# Nanobody edits against the doublecortin domain of mouse retinitis pigmentosa 1-like 1 protein

The target is the doublecortin domain of mouse retinitis pigmentosa 1-like 1 protein: RRLTLVKNGDPRRQQTVVLSHKNTRSLAAFLGKASELLRFPVKQVYTTRGKKVDSLQTLLDGPSVLVCAGNEAFRCLEME

The starting nanobody, numbered sequentially along its chain: EVQLVESGGGLVQPGGSLRLSCAASGFTVSTGNMGWFRQAPGQEREFVAAIYSIFGLEDYSDSAEGRFTISRDNAKNTVYLQMNSLKPEDTGVYFCARLIFVDWNSYPDVWGQGTQVTVSS

Backbone model:
Amino acid sequence: RRLTLVKNGDPRRQQTVVLSHKNTRSLAAFLGKASELLRFPVKQVYTTRGKKVDSLQTLLDGPSVLVCAGNEAFRCLEME
Amino acid sequence: EVQLVESGGGLVQPGGSLRLSCAASGFTVSTGNMGWFRQAPGQEREFVAAIYSIFGLEDYSDSAEGRFTISRDNAKNTVYLQMNSLKPEDTGVYFCARLIFVDWNSYPDVWGQGTQVTVSS
Repeated sequence: RRLTLVKNGDPRRQQTVVLSHKNTRSLAAFLGKASELLRFPVKQVYTTRGKKVDSLQTLLDGPSVLVCAGNEAFRCLEME
Repeated sequence: EVQLVESGGGLVQPGGSLRLSCAASGFTVSTGNMGWFRQAPGQEREFVAAIYSIFGLEDYSDSAEGRFTISRDNAKNTVYLQMNSLKPEDTGVYFCARLIFVDWNSYPDVWGQGTQVTVSS
């Protein structure tokens, strides 16, 4: 499935990626790879409505746009 | 040649602490992905902890979370596993590994020789 990873508070920094159950088997490994792609430490992922994505199942079966954050608070004002 | 050499294992009482070291050569740990695995007798190797990318994102197994800490020292090209509150079930051979990403998953591609950790009264 296709997803858009967007930097929290900076919607100009985004990356469209393809995930599947076969190519994504760990939330933490996903965060590690996302950090490489977005070039900042991705520590937490949220839905565009600010709900924390804290499981692999939610990551794979959830919404198509994910907000990637470091240690800062969720900011959704510029996403939609 | 890529090599990983573990050290720091030993015999420790329940509740004790150990710090394992993994000295790397042939590549730079600060830009790589590194992990710790362990193997009890008669079991397969199981994941313990990983540290990913230049940003140092940490991943832990359920049994390690809250007790173990992975870290690295870029100047020494070395990865550490600080183990606290050790239990007899933590006994086993601990392996350091370099991890590579294939798509969104990481896999060990180089293993160390292992260091024995024994937790008993």

All the structures here are computed models, so read every effect on binding as a prediction rather than a measurement.

## The CDR2 and CDR3 loops

The first candidate carries L57A in the binder's CDR2, and predicted binding is reduced. Alanine removes most of leucine's hydrophobic surface, but neither version can be placed reliably on the target, so no particular contact can be blamed. The starting design remains the parent, meaning the best design so far, on which the next edit is made.

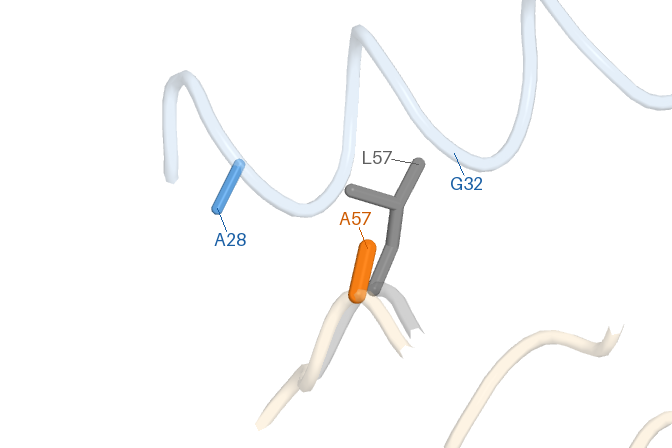
L57A near target A28 and G32, with the old binder laid onto the new pose, the old side chain in gray, the new one in orange and target residues in blue. Throughout, dashed lines are the polar contacts of just the one model drawn; the text goes by what most predictions agree on, which may be fewer bonds.

D103Y, in CDR3, gives a poorer predicted binder. A small, negatively charged side chain becomes a large aromatic one. The binding geometry is uncertain both before and after, which leaves the loss unexplained.

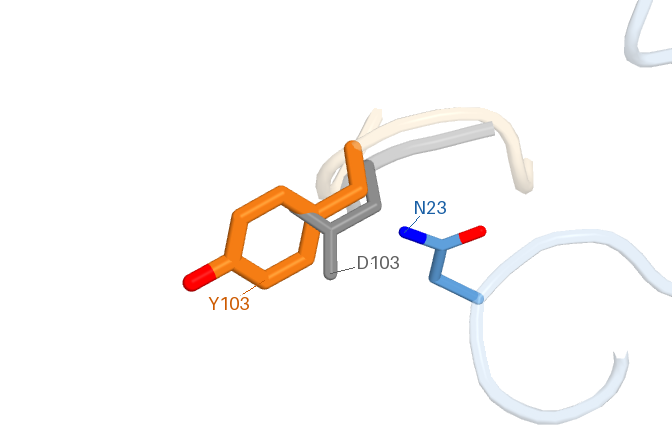
D103Y beside target N23.

With W104D, one position along, predicted affinity falls. Trading an indole ring for a carboxylate gives up a lot of surface that could be buried, although without a trustworthy placement for either design, that is only general chemistry.

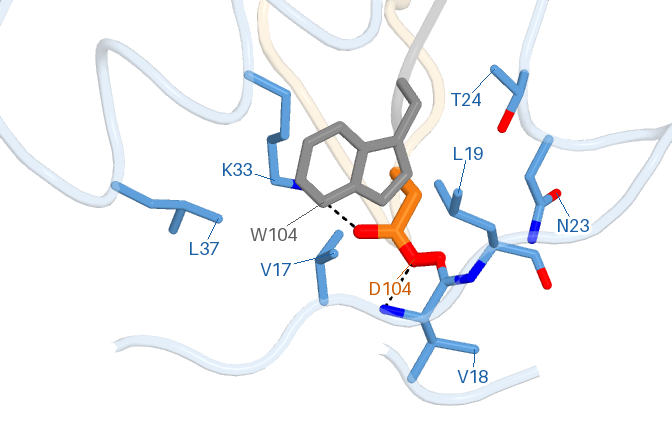
W104D with target V17, V18, L19, N23, T24, K33 and L37.

F55N, in CDR2, brings a large predicted gain. The phenylalanine version has no well-defined way of sitting on the target, whereas the asparagine version does. Binder N55 hydrogen bonds to the backbone of target L31 and V42 and to target S35, and it rests against target P41.

It thus links the target's helix (L31, S35) to the loop that follows (P41, V42). The likely explanation is that this site offers polar groups that a compact amide can satisfy and a bulky phenyl ring cannot. F55N is carried forward in the new parent.

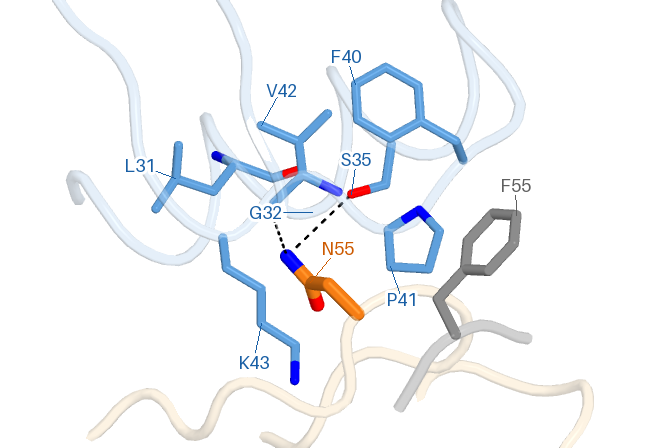
F55N among target L31, G32, S35, F40, P41, V42 and K43.

## Along the target's helix and its flanking loops

N105Y, in CDR3, is a predicted loss. In the parent, N105 hydrogen bonds to the backbone of target N23 and R25 and lies against R25. Tyrosine spreads across target K22 through R25 and bonds to the K22 backbone instead. The broader contact apparently does not repay the loss of asparagine's hydrogen bonds to this loop.

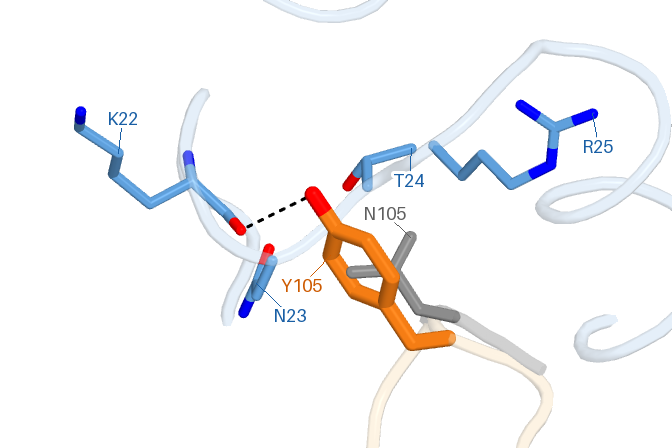
N105Y along target K22, N23, T24 and R25.

Predicted affinity falls sharply with N55Q. The parent's bonds to target L31, S35 and V42 give way to a complex with no dependable arrangement. Glutamine has the same amide on a chain just one methylene longer, which suggests that the site is strict about reach as well as chemistry.

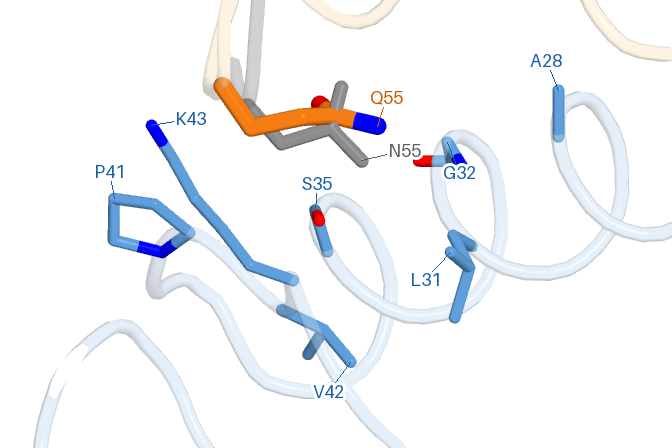
N55Q with target A28, L31, G32, S35, P41, V42 and K43.

D59W, in CDR2, makes a far poorer predicted binder. Binder D59 forms a salt bridge with target R25, hydrogen bonds to target S26 and touches A28 at the start of the target's helix. With tryptophan, the nanobody's placement becomes uncertain. Losing the charge pair and adding bulk could both contribute, and this edit cannot separate them.

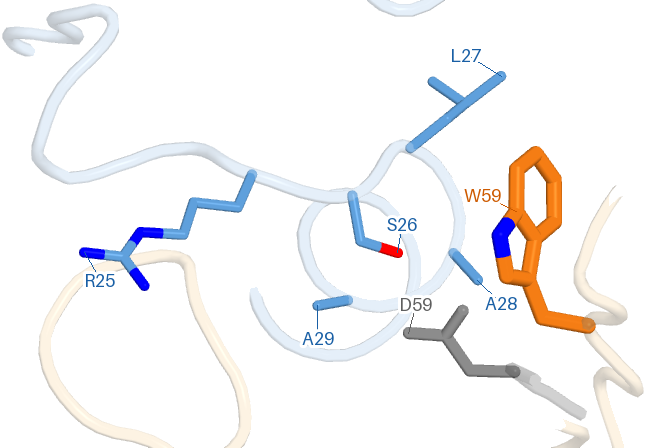
D59W next to target R25, S26, L27, A28 and A29.

I54Q leaves predicted binding essentially unchanged. Isoleucine contacts target S35, E36, F40 and P41, while glutamine keeps only the helix residues S35 and E36. New contacts elsewhere may compensate: binder L57 meets target K43, binder W104 meets target A34, and the binder's S106 backbone bonds to target R25. The parent keeps I54.

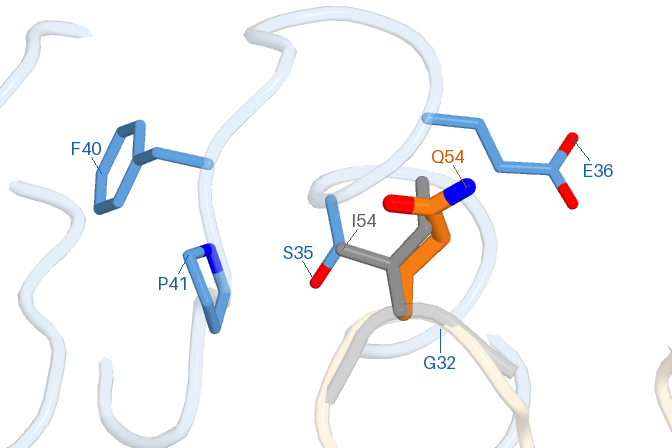
I54Q with target G32, S35, E36, F40 and P41.

With N55S, predicted binding is reduced. Serine only grazes target G32, S35 and K43 and makes none of asparagine's hydrogen bonds, probably because it is too short to span the site. Its neighbors adjust too: binder Y52 shifts from target A28 and A29 to K33 and E36, and binder D59 loses its bond to target S26.

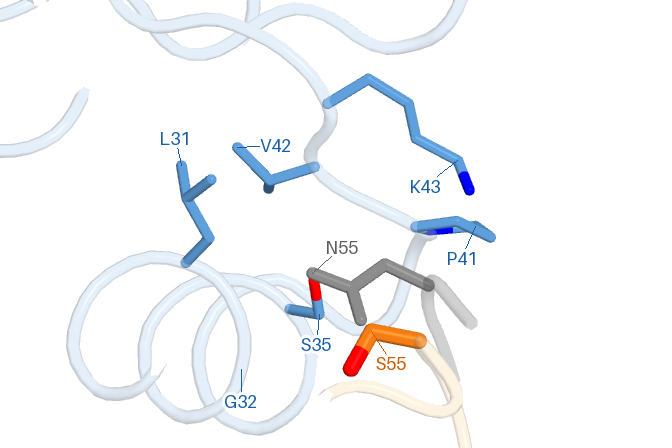
N55S among target L31, G32, S35, P41, V42 and K43.

Y52L, also in CDR2, produces a large predicted loss. The parent's tyrosine lies over target A28, A29 and G32 and hydrogen bonds to target R25, while the leucine version finds no convincing position. Those small residues leave a fairly flat patch on the helix, which plausibly suits a ring better than a branched side chain with no hydroxyl.

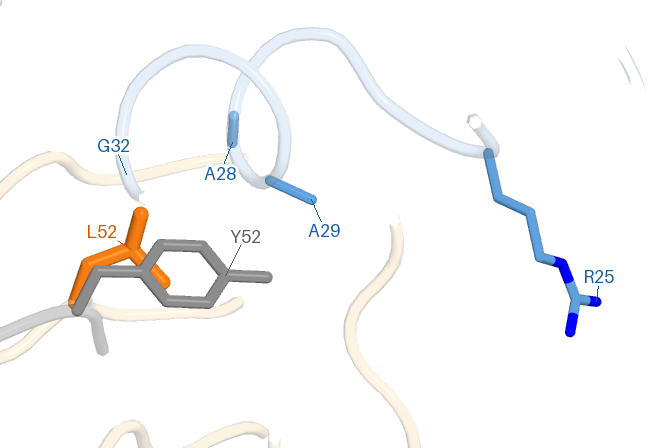
Y52L with target R25, A28, A29 and G32.

The N55V candidate is a poorer predicted binder than the parent. Valine touches target L31 and K43 and bonds to K43 through its own backbone, but its side chain cannot replace the amide's hydrogen bonds. Contacts also rearrange in CDR3, where binder W104 gains target L5 and T24 but loses its bond to the V18 backbone. Taken with phenylalanine, glutamine and serine, this suggests that position 55 needs both asparagine's length and its polarity.

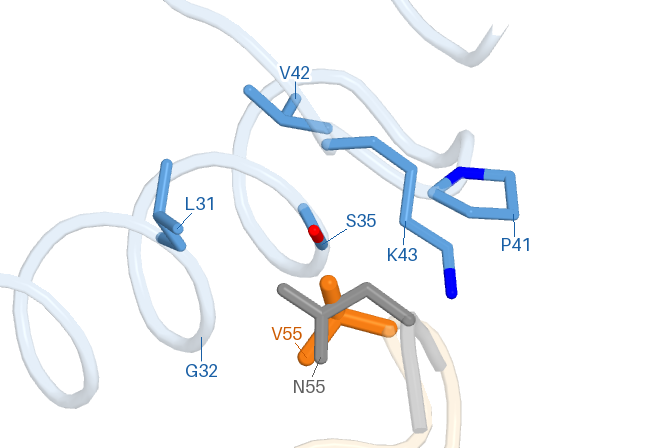
N55V with target L31, G32, S35, P41, V42 and K43.

## Around target E36

N33K, in the binder's CDR1, greatly reduces predicted binding. Binder N33 hydrogen bonds to target E36, so a lysine might be expected to form a salt bridge there, yet the modeled complex loses its defined geometry. The longer side chain may simply not fit, though there are no reliable contacts to confirm that.

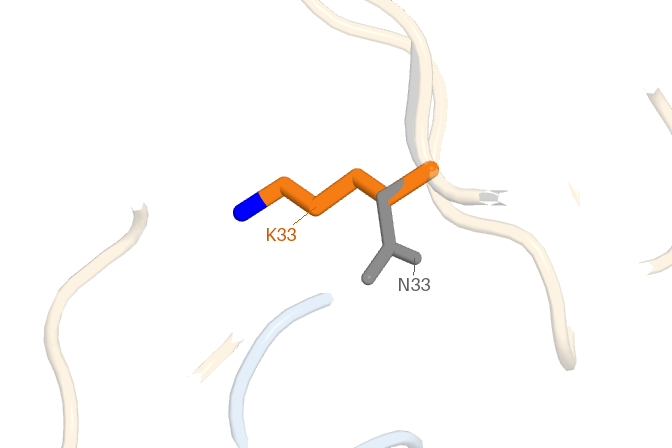
N33K with the old binder laid onto the new pose and no target residue close enough to be drawn.

After F101Y, in CDR3, predicted affinity stays about level. Either ring lies against target A29, G32, K33 and E36, and tyrosine adds hydrogen bonds to the backbone of A29 and K33. Those bonds may only just cover the cost of taking the hydroxyl out of water. The parent retains F101.

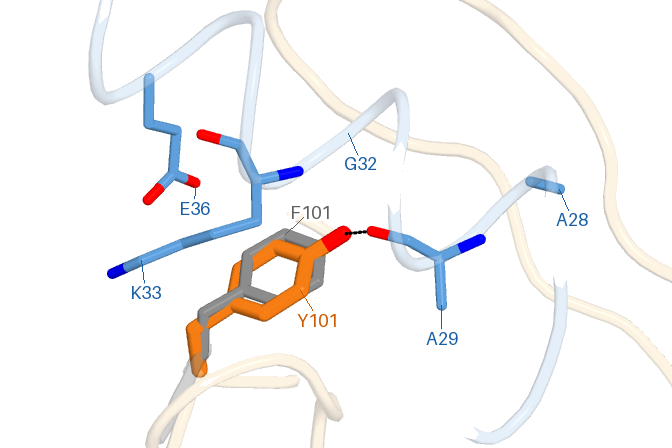
F101Y against target A28, A29, G32, K33 and E36.

With S53R, in CDR2, predicted affinity rises. Serine has no consistent contact with the target, whereas arginine lies along target E36 and forms a salt bridge with it. The gain probably comes from giving an unused position a complementary charge. Compare N33K: a positive charge near this glutamate seems to help only from a suitable position. The parent is now F55N+S53R.

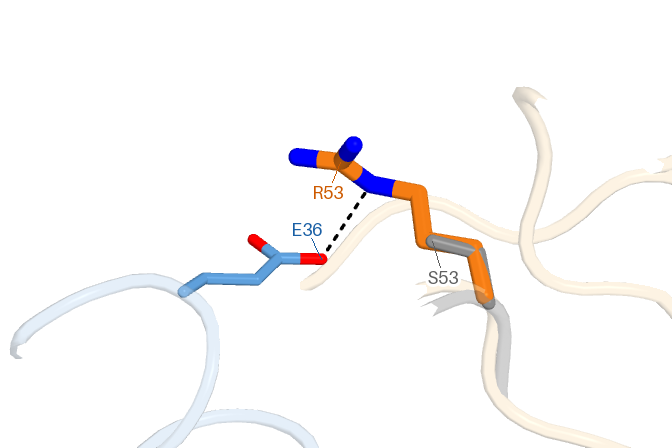
S53R beside target E36.

## The hydrophobic patch and the surrounding loop positions

W104S reduces predicted binding. The tryptophan sits among target V17, L19, T24, F30, K33 and L37, a largely hydrophobic patch between strand and helix, and hydrogen bonds to the V18 backbone. Serine manages only contact with target T24 and a backbone-to-backbone bond with N23. Binder D103 and S106 pick up hydrogen bonds, but these apparently cannot replace the buried ring, a reading that also fits W104D.

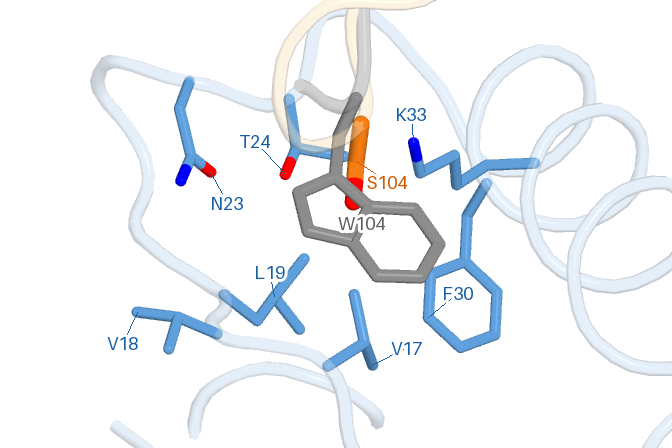
W104S with target V17, V18, L19, N23, T24, F30 and K33.

L57A, made this time on F55N+S53R, gives a slight predicted loss. Leucine leans on target L31, while alanine just brushes target A28. Binder Y52 and D59 lose their contacts with A28, and binder N55 gains contacts with target S35 and K43, which may soften the effect.

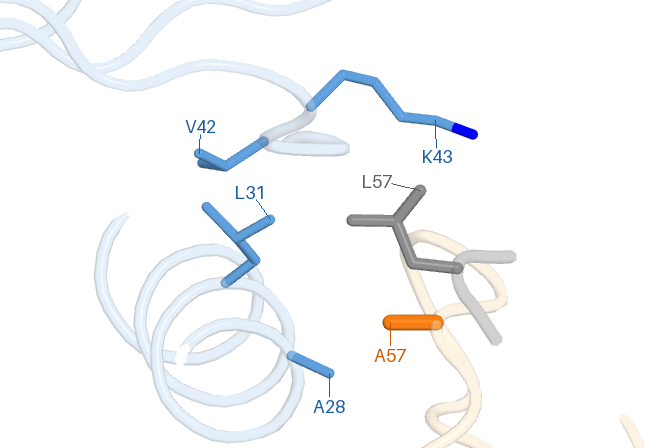
L57A near target A28, L31, V42 and K43.

G32Y, in the binder's CDR1, slightly improves predicted binding. Neither glycine nor tyrosine holds a lasting contact with the target, and the candidate actually loses the bond from binder N33 to target E36 and the contact between binder N105 and target T24. The contacts therefore do not explain the gain, although replacing glycine could make the loop less flexible. The parent becomes F55N+S53R+G32Y.

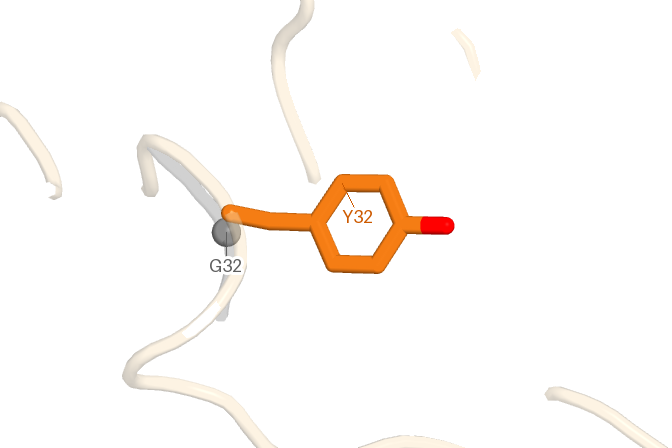
G32Y on the binder, with no target residue near enough to be drawn.

S106L, in CDR3, makes no real difference to predicted affinity. Serine does not steadily engage the target, and leucine only skims target R25. Binder N105 loses its bonds to the target backbone, while binder N33 and D103 gain bonds to target E36 and K33 respectively, so the changes may cancel. The edit is not kept.

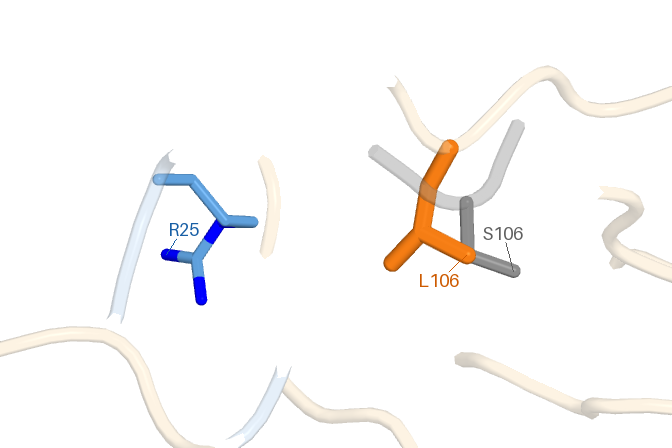
S106L beside target R25.

On the parent that includes G32Y, L57A leaves predicted binding about the same. Alanine again exchanges leucine's contact with target L31 for a light touch on A28, with similar shifts nearby, and here binder N33 also regains its bond to target E36. The cost of this edit seems to depend on the rest of the binder: plain on the starting design, slight on F55N+S53R and negligible here. The parent keeps L57.

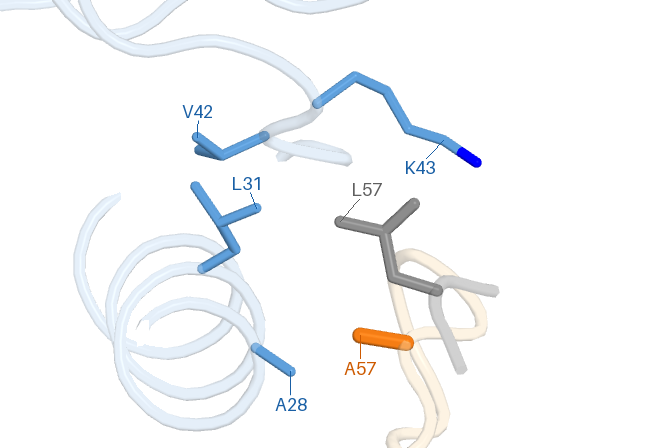
L57A with target A28, L31, V42 and K43.

## The whole interface

The best design overall is F55N+S53R+G32Y: EVQLVESGGGLVQPGGSLRLSCAASGFTVSTYNMGWFRQAPGQEREFVAAIYRINGLEDYSDSAEGRFTISRDNAKNTVYLQMNSLKPEDTGVYFCARLIFVDWNSYPDVWGQGTQVTVSS

It is a far better predicted binder than the start, and its interface is modeled with moderate confidence. F55N provides the large step, S53R a clear further one and G32Y a small one.

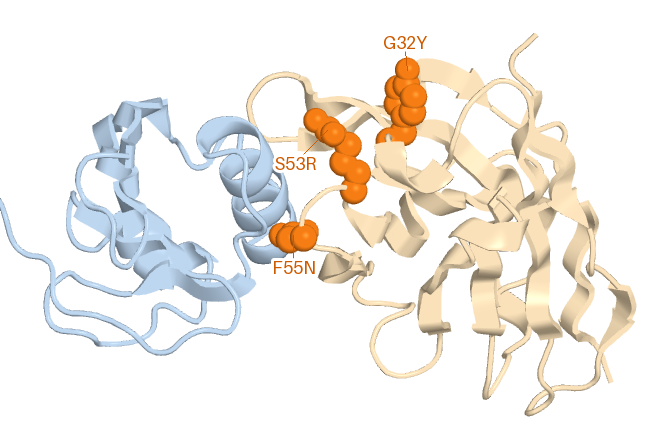
The whole final complex, with the target in pale blue, the binder in pale orange and the side chains that differ from the start as orange spheres.

The predictions favor a binder that covers the target's helix from A28 to L37 and makes polar contacts with the loops on either side. At binder position 55 they favor asparagine, whose amide bridges target L31, S35 and V42. They also favor complementary charges toward both ends of the helix, with binder D59 facing target R25 and binder R53 facing target E36. Aromatic rings supply much of the packing: tyrosine at 52 and either phenylalanine or tyrosine at 101 on the helix, and tryptophan at 104 in the neighboring hydrophobic patch. Asparagine at 105 suits the backbone of the target's N23 to R25 loop.

Binder positions 54 and 106 tolerate the substitutions tried, and tyrosine at 32 helps slightly without a steady target contact. Leucine remains the safer choice at 57, since alanine never improves on it. The predictions argue against longer, shorter or nonpolar replacements for N55, removing the rings at 52 or 104, putting large aromatics in place of D59, D103 or N105, and placing lysine at binder position 33.